User: The target is a four-helix bundle copper-binding protein from Chitinophagaceae, or possibly one domain of it.

Target sequence: MTALAPSAQACLEAWINCENLLAEISLRQPGYAHSLEKTLDDCALMCMETWQAIKSNDPNTRNMMLLCIGLCEECADACNRYNDPFFSQCARACRKCANRMADVSLQSVLLQ

Starting minibinder: MDENALKQLMKLPHNILSKIPKEEAKAIIKPVEYIVANEDQEEVNKTANELLEFFSKVDTEDPVQKHVAKFMLRFIRALKVLKSE

Structure prediction before any mutation:
Amino acid sequence: MTALAPSAQACLEAWINCENLLAEISLRQPGYAHSLEKTLDDCALMCMETWQAIKSNDPNTRNMMLLCIGLCEECADACNRYNDPFFSQCARACRKCANRMADVSLQSVLLQ
Amino acid sequence: MDENALKQLMKLPHNILSKIPKEEAKAIIKPVEYIVANEDQEEVNKTANELLEFFSKVDTEDPVQKHVAKFMLRFIRALKVLKSE
Repeated sequence: MTALAPSAQACLEAWINCENLLAEISLRQPGYAHSLEKTLDDCALMCMETWQAIKSNDPNTRNMMLLCIGLCEECADACNRYNDPFFSQCARACRKCANRMADVSLQSVLLQ
Repeated sequence: MDENALKQLMKLPHNILSKIPKEEAKAIIKPVEYIVANEDQEEVNKTANELLEFFSKVDTEDPVQKHVAKFMLRFIRALKVLKSE
């Protein structure tokens, strides 16, 4: 529970950044947008659900964290293809989330 | 309840709903504020579930309305978690 607090916070921040970027791009014409929107949408959902699982002590939390790492890394890579600080902010939040999830997942294995 | 998480989460509807007509935004934010303020867990759950039902049935080609519905489903689920702590 408390060992997962930094991961929960990073997940919350990644989710928030994905939602804010989604709001920014969904209101513009979508010429760039279909694969990026899908990536952000999938990442937002996974981050929100992983955050929820951590907060509720869901037995599936570790598996969700592992999936969240992958989606966050994909999202960060997608955002980094744009030379724009708003996208870079989202990429950093997603990368931080993936790193915190990876650290905790390894730590959880070692402590069991 | 995690007050810091609630504070961070409540910034999201302000940003996202500012992009839709004010009457629609008000109709969405009013029940959200009711959930935040209410201490009766049964009323909180009832209101949250009604919102989840509403947004789960949204079927639209409008990208803004589609995004708002997806966001609201994620947001209300998260708010329920915070209120249940």

Reply: All structures and binding outcomes here are computed predictions, not assay measurements.

User: What happens with L9->F, in the binder's helix 1?

Reply: It is predicted to diminish binding sharply, so the starting design remains the reference for comparison. Leucine nestles against target L12 and W15, whereas phenylalanine keeps only W15. Binder D2, L12 and R74 also lose contacts, suggesting that the rigid ring fits poorly and shifts the binder.

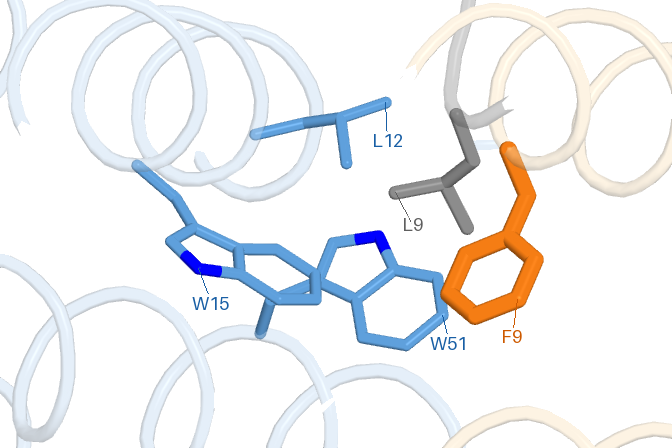
L9->F near target L12, W15 and W51, with the old side chain gray, the new one orange and target residues blue. Dashes in these pictures mark polar contacts in a single prediction; the discussion ignores those that don't recur across predictions.

User: And R74->L, in helix 4?

Reply: Predicted binding is greatly diminished, and the replacement is dropped. Arginine lies along target W15, A44, L45 and M48 while forming salt bridges with E19 and D41. With leucine, the binder cannot be placed reliably. This site probably needs both the long nonpolar stem and the charged tip.

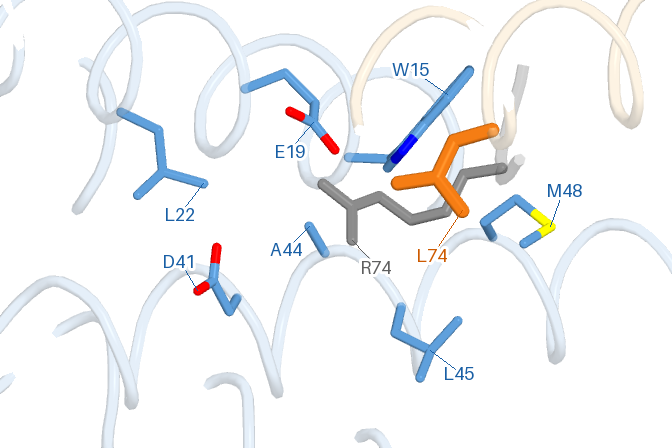
R74->L amid target W15, E19, L22, D41, A44, L45 and M48.

User: What about E53->D + Q65->K, in helices 3 and 4?

Reply: The pair is predicted to boost binding and becomes the reference. Neither position touches the target consistently before or after, so the contacts explain neither the gain nor which replacement is responsible.

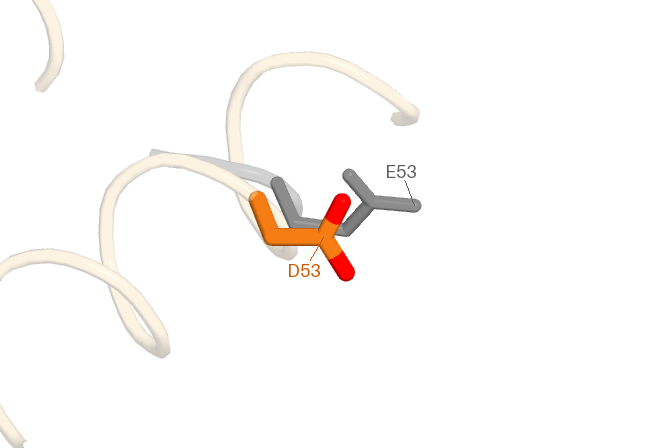
E53->D, with no target residue close enough to draw.

User: How does V68->A, in helix 4, fare?

Reply: This is predicted to boost binding and is carried forward. Neither side chain has a lasting target contact. Nearby, binder V64 gains target S26, and binder H67 leaves target L27 and gains a hydrogen bond to E19. The smaller residue may let the helix settle differently.

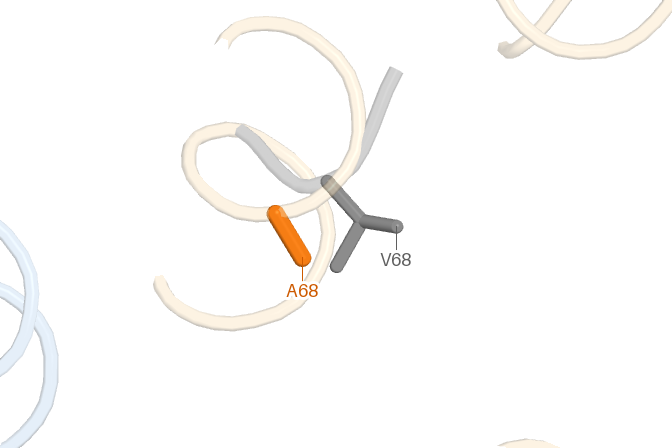
V68->A, with no target residue within drawing range.

User: What comes of V64->E + R77->A, both in helix 4?

Reply: Together they are predicted to diminish binding severely, so the reference stands. Binder V64 rests against target S26 and L27, while binder R77 touches target M48 and forms a salt bridge with E49. Afterward, no dependable binding arrangement emerges. Putting a charge beside leucine or cutting away the long basic side chain could each be costly, but this step cannot separate them.

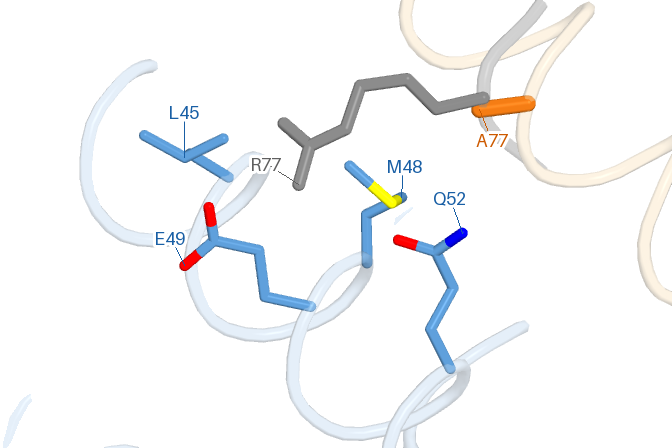
R77->A beside target L45, M48, E49 and Q52.

User: And V64->Y + V81->S, along the same helix?

Reply: The pair is predicted to diminish binding greatly and is discarded. Tyrosine keeps target L27 but loses S26, and serine touches target Q52 as valine does. Binder H67 adds contact with target E19, but binder L12 loses that residue and binder R74 loses target W15. Extra bulk at one end of the helix or less nonpolar surface at the other may disturb the fit.

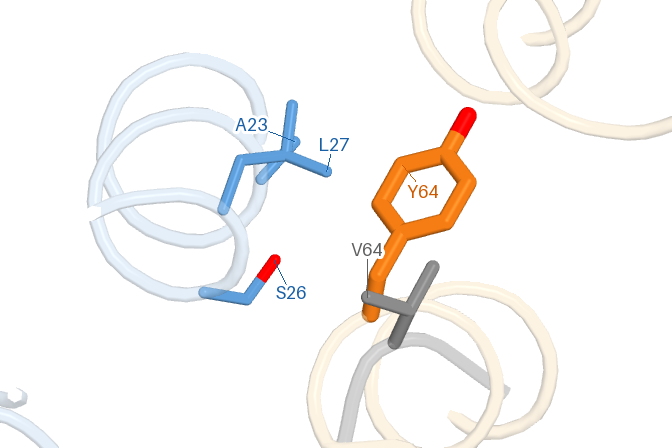
V64->Y beside target A23, S26 and L27.

User: What does K11->E do in helix 1?

Reply: Predicted binding is essentially unchanged, and the reference keeps lysine. Neither residue engages the target steadily, which probably explains why reversing the charge matters so little.

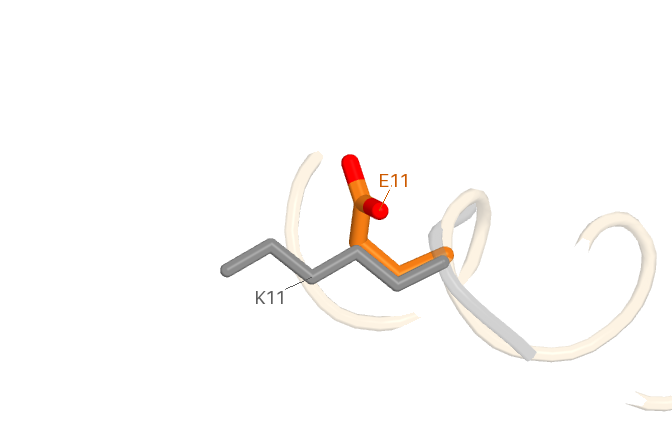
K11->E, with no target residue near enough to show.

User: And E3->K, near the start of that helix?

Reply: Binding is predicted to stay about level, so glutamate remains. This position also lacks a persistent target contact with either charge.

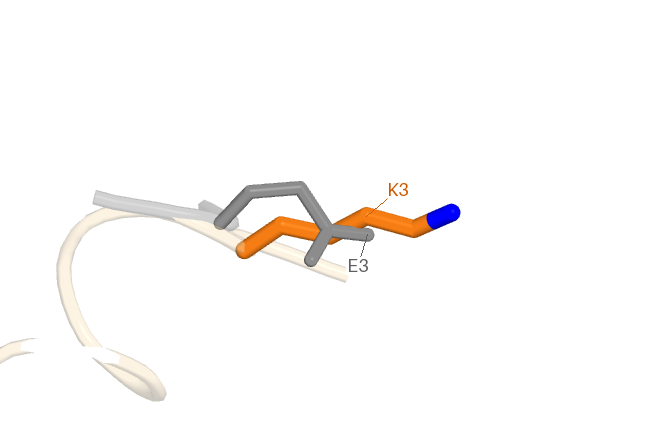
E3->K, with no target residue close enough to draw.

User: How about P63->H, in helix 4?

Reply: It is predicted to diminish binding and is not kept. Proline sits against target Q29, while histidine only grazes S26 and P30. Proline's compact ring may suit this edge of the interface better than a polar, protruding one.

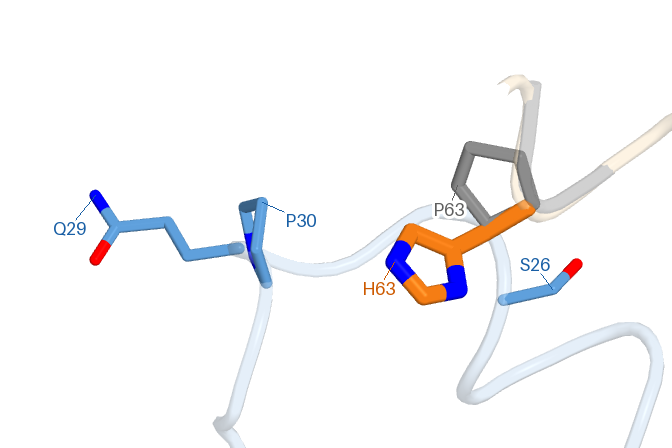
P63->H near target S26, Q29 and P30.

User: What follows from N4->S, in helix 1?

Reply: The prediction shows no real change in binding, and the reference stays. Neither small polar residue holds a target contact. Binder H67 adds contact with target E19, without evident benefit.

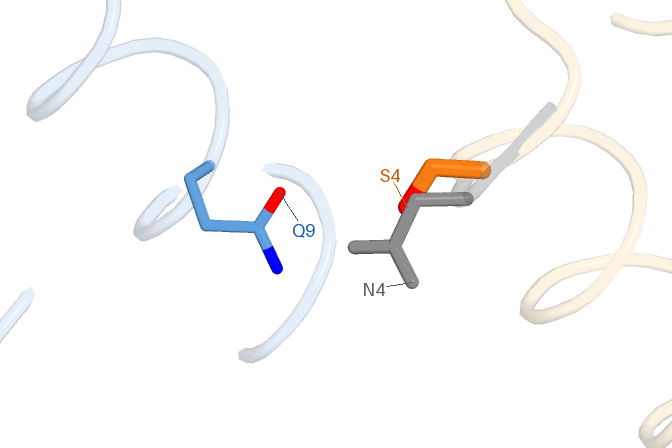
N4->S near target Q9.

User: And D2->K + E85->R, in the binder's terminal loops?

Reply: These are predicted to diminish binding steeply and are set aside. Both acidic residues form salt bridges with target K55, and neither basic substitute finds a steady partner. Binder H67 and A78 gain contacts, but binder L9 loses target L12 and binder R74 loses target W15. Swapping attraction to K55 for repulsion is a likely cause, though each replacement's share is unknown.

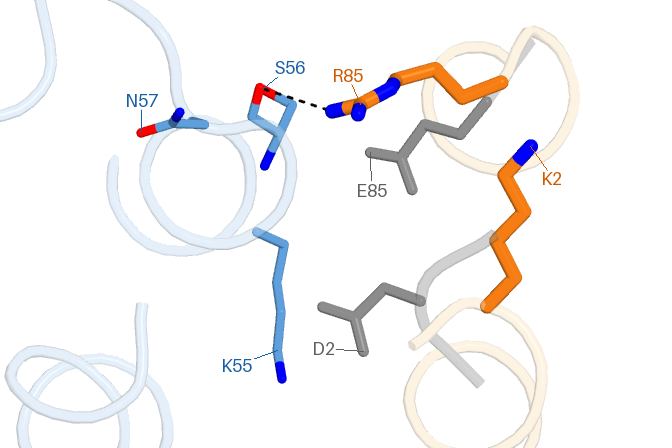
D2->K + E85->R near target K55, S56 and N57, with the old binder laid onto the new pose.

User: What about N15->G + F71->T, in helices 1 and 4?

Reply: Predicted binding is strongly diminished, leaving the reference in place. Glycine gives up asparagine's hydrogen bond to target N20. Threonine retains phenylalanine's contact with target E19 and adds a hydrogen bond. Binder L12 gains target W15, but binder Q8, L9 and R74 lose contacts with target Q9, L12 and A44, respectively. Glycine may loosen its helix, or losing the aromatic ring may leave a gap.

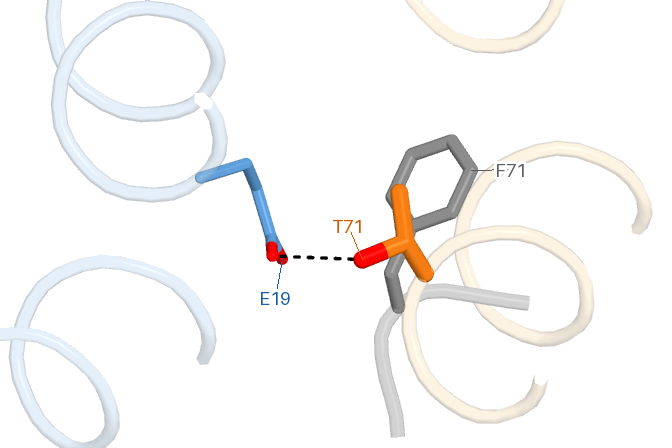
F71->T beside target E19.

User: How does P13->M, in helix 1, turn out?

Reply: It is predicted to boost binding and joins the reference. Neither residue contacts the target steadily, so the interface offers no explanation. Methionine suits a helix better than proline, which lacks a backbone hydrogen-bond donor, so the benefit may lie in the binder's own fold.

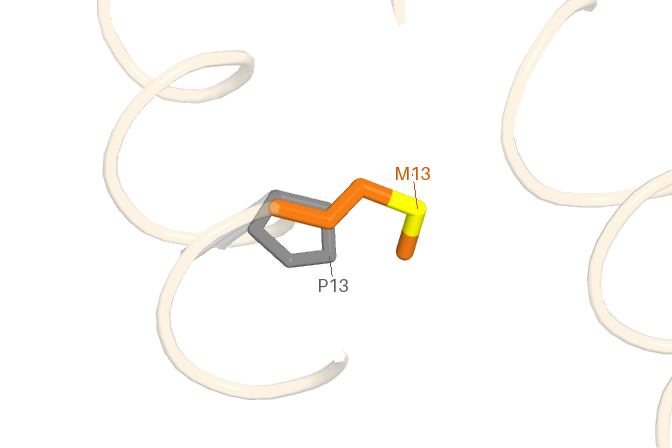
P13->M, with no target residue within drawing range.

User: And N15->L, in the same helix?

Reply: Predicted binding holds about steady, and asparagine stays. The hydrogen bond to target N20 gives way to a glancing touch, and binder K19 loses target A23. That bond therefore seems dispensable, and its loss alone is unlikely to explain the result of N15->G + F71->T.

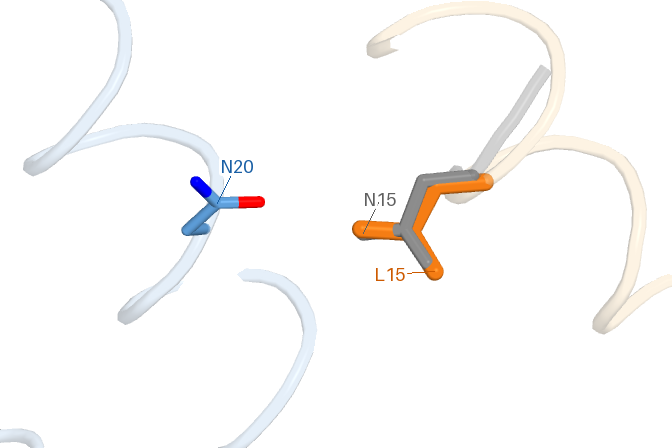
N15->L beside target N20.

User: What happens with L9->Y + P63->F, in helices 1 and 4?

Reply: The combination is predicted to diminish binding heavily and is dropped. Tyrosine keeps target W15 but loses L12, while phenylalanine touches target S26, as proline does in the current reference. Binder R74, A78 and E85 lose target W15, W51 and K55, respectively. The resemblance to L9->F suggests that a ring at position 9 fits badly, though P63->F may contribute.

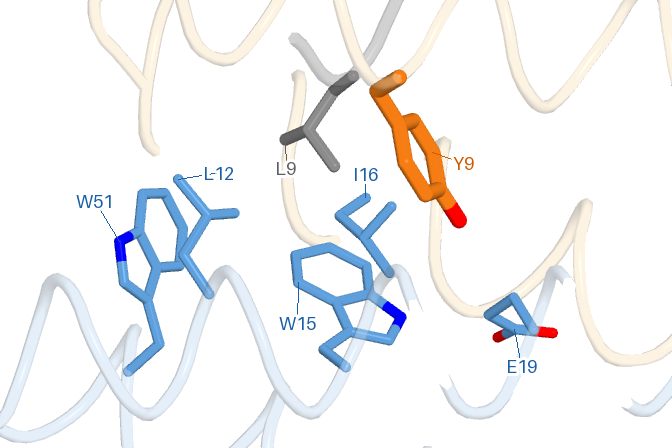
L9->Y among target L12, W15, I16, E19 and W51.

User: And K70->R, in helix 4?

Reply: Binding is predicted to be much the same, so lysine is retained. Arginine preserves the salt bridge with target D41 and also leans against that residue. Either positive side chain appears to serve.

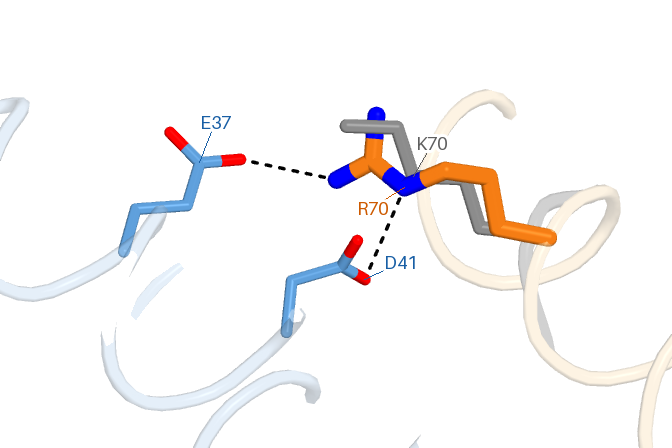
K70->R near target E37 and D41.

User: What about N49->D + R77->K, in helices 3 and 4?

Reply: The pair makes no appreciable difference to predicted binding and is not adopted. Binder position 49 has no stable target contact either way. Lysine keeps arginine's backbone hydrogen bond with target Q52 but loses the M48 contact and the E49 salt bridge. Those interactions appear nonessential, unless N49->D compensates.

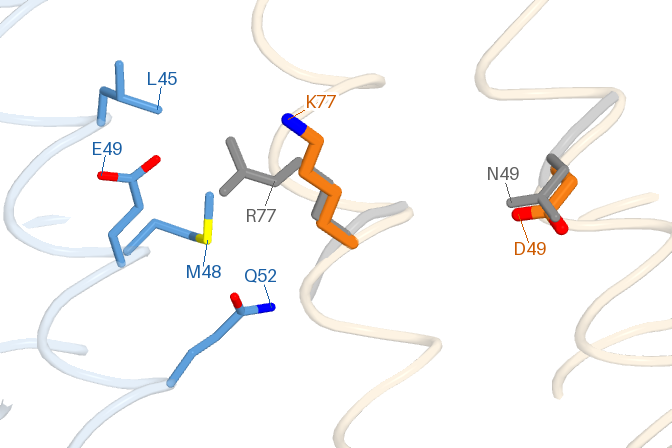
N49->D + R77->K, with target L45, M48, E49 and Q52 drawn.

User: Which design comes out best, and what does this target want?

Reply: The best carries P13->M + E53->D + Q65->K + V68->A. It is predicted to boost binding greatly over the start, with a confidently modelled interface.

Final sequence: MDENALKQLMKLMHNILSKIPKEEAKAIIKPVEYIVANEDQEEVNKTANELLDFFSKVDTEDPVKKHAAKFMLRFIRALKVLKSE

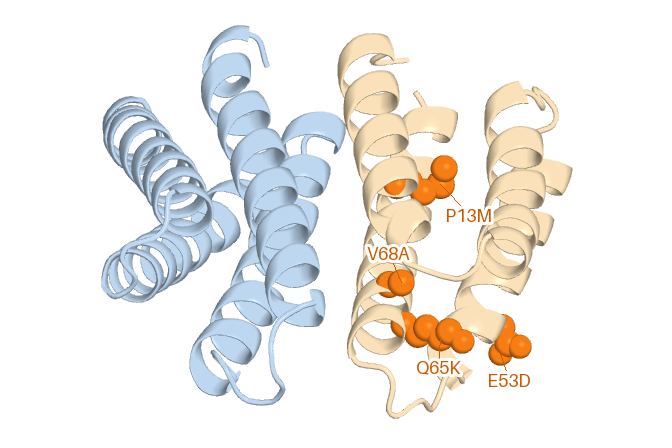
The final complex, with the target pale blue, the binder pale orange and side chains that differ from the start as orange spheres.

The predictions favor preserving the contact face of binder helices 1 and 4, since every retained replacement lies at a position without steady target contact. At its center, they favor arginine at binder position 74, spanning the target's nonpolar patch around W15 and M48 and pairing with E19 and D41. They also favor leucine at 9 against target L12 and W15, lysine or arginine at 70 facing target D41, and proline over histidine at 63.

Evidence from paired replacements is less certain, but supports acidic residues at binder positions 2 and 85 near target K55, valine at 64 and 81, phenylalanine at 71, and a long basic residue at 77. Binder positions 3, 4 and 11 tolerate the changes tried, and 15 accepts leucine. The predictions argue against aromatic rings at 9, leucine at 74 and positive charges facing target K55.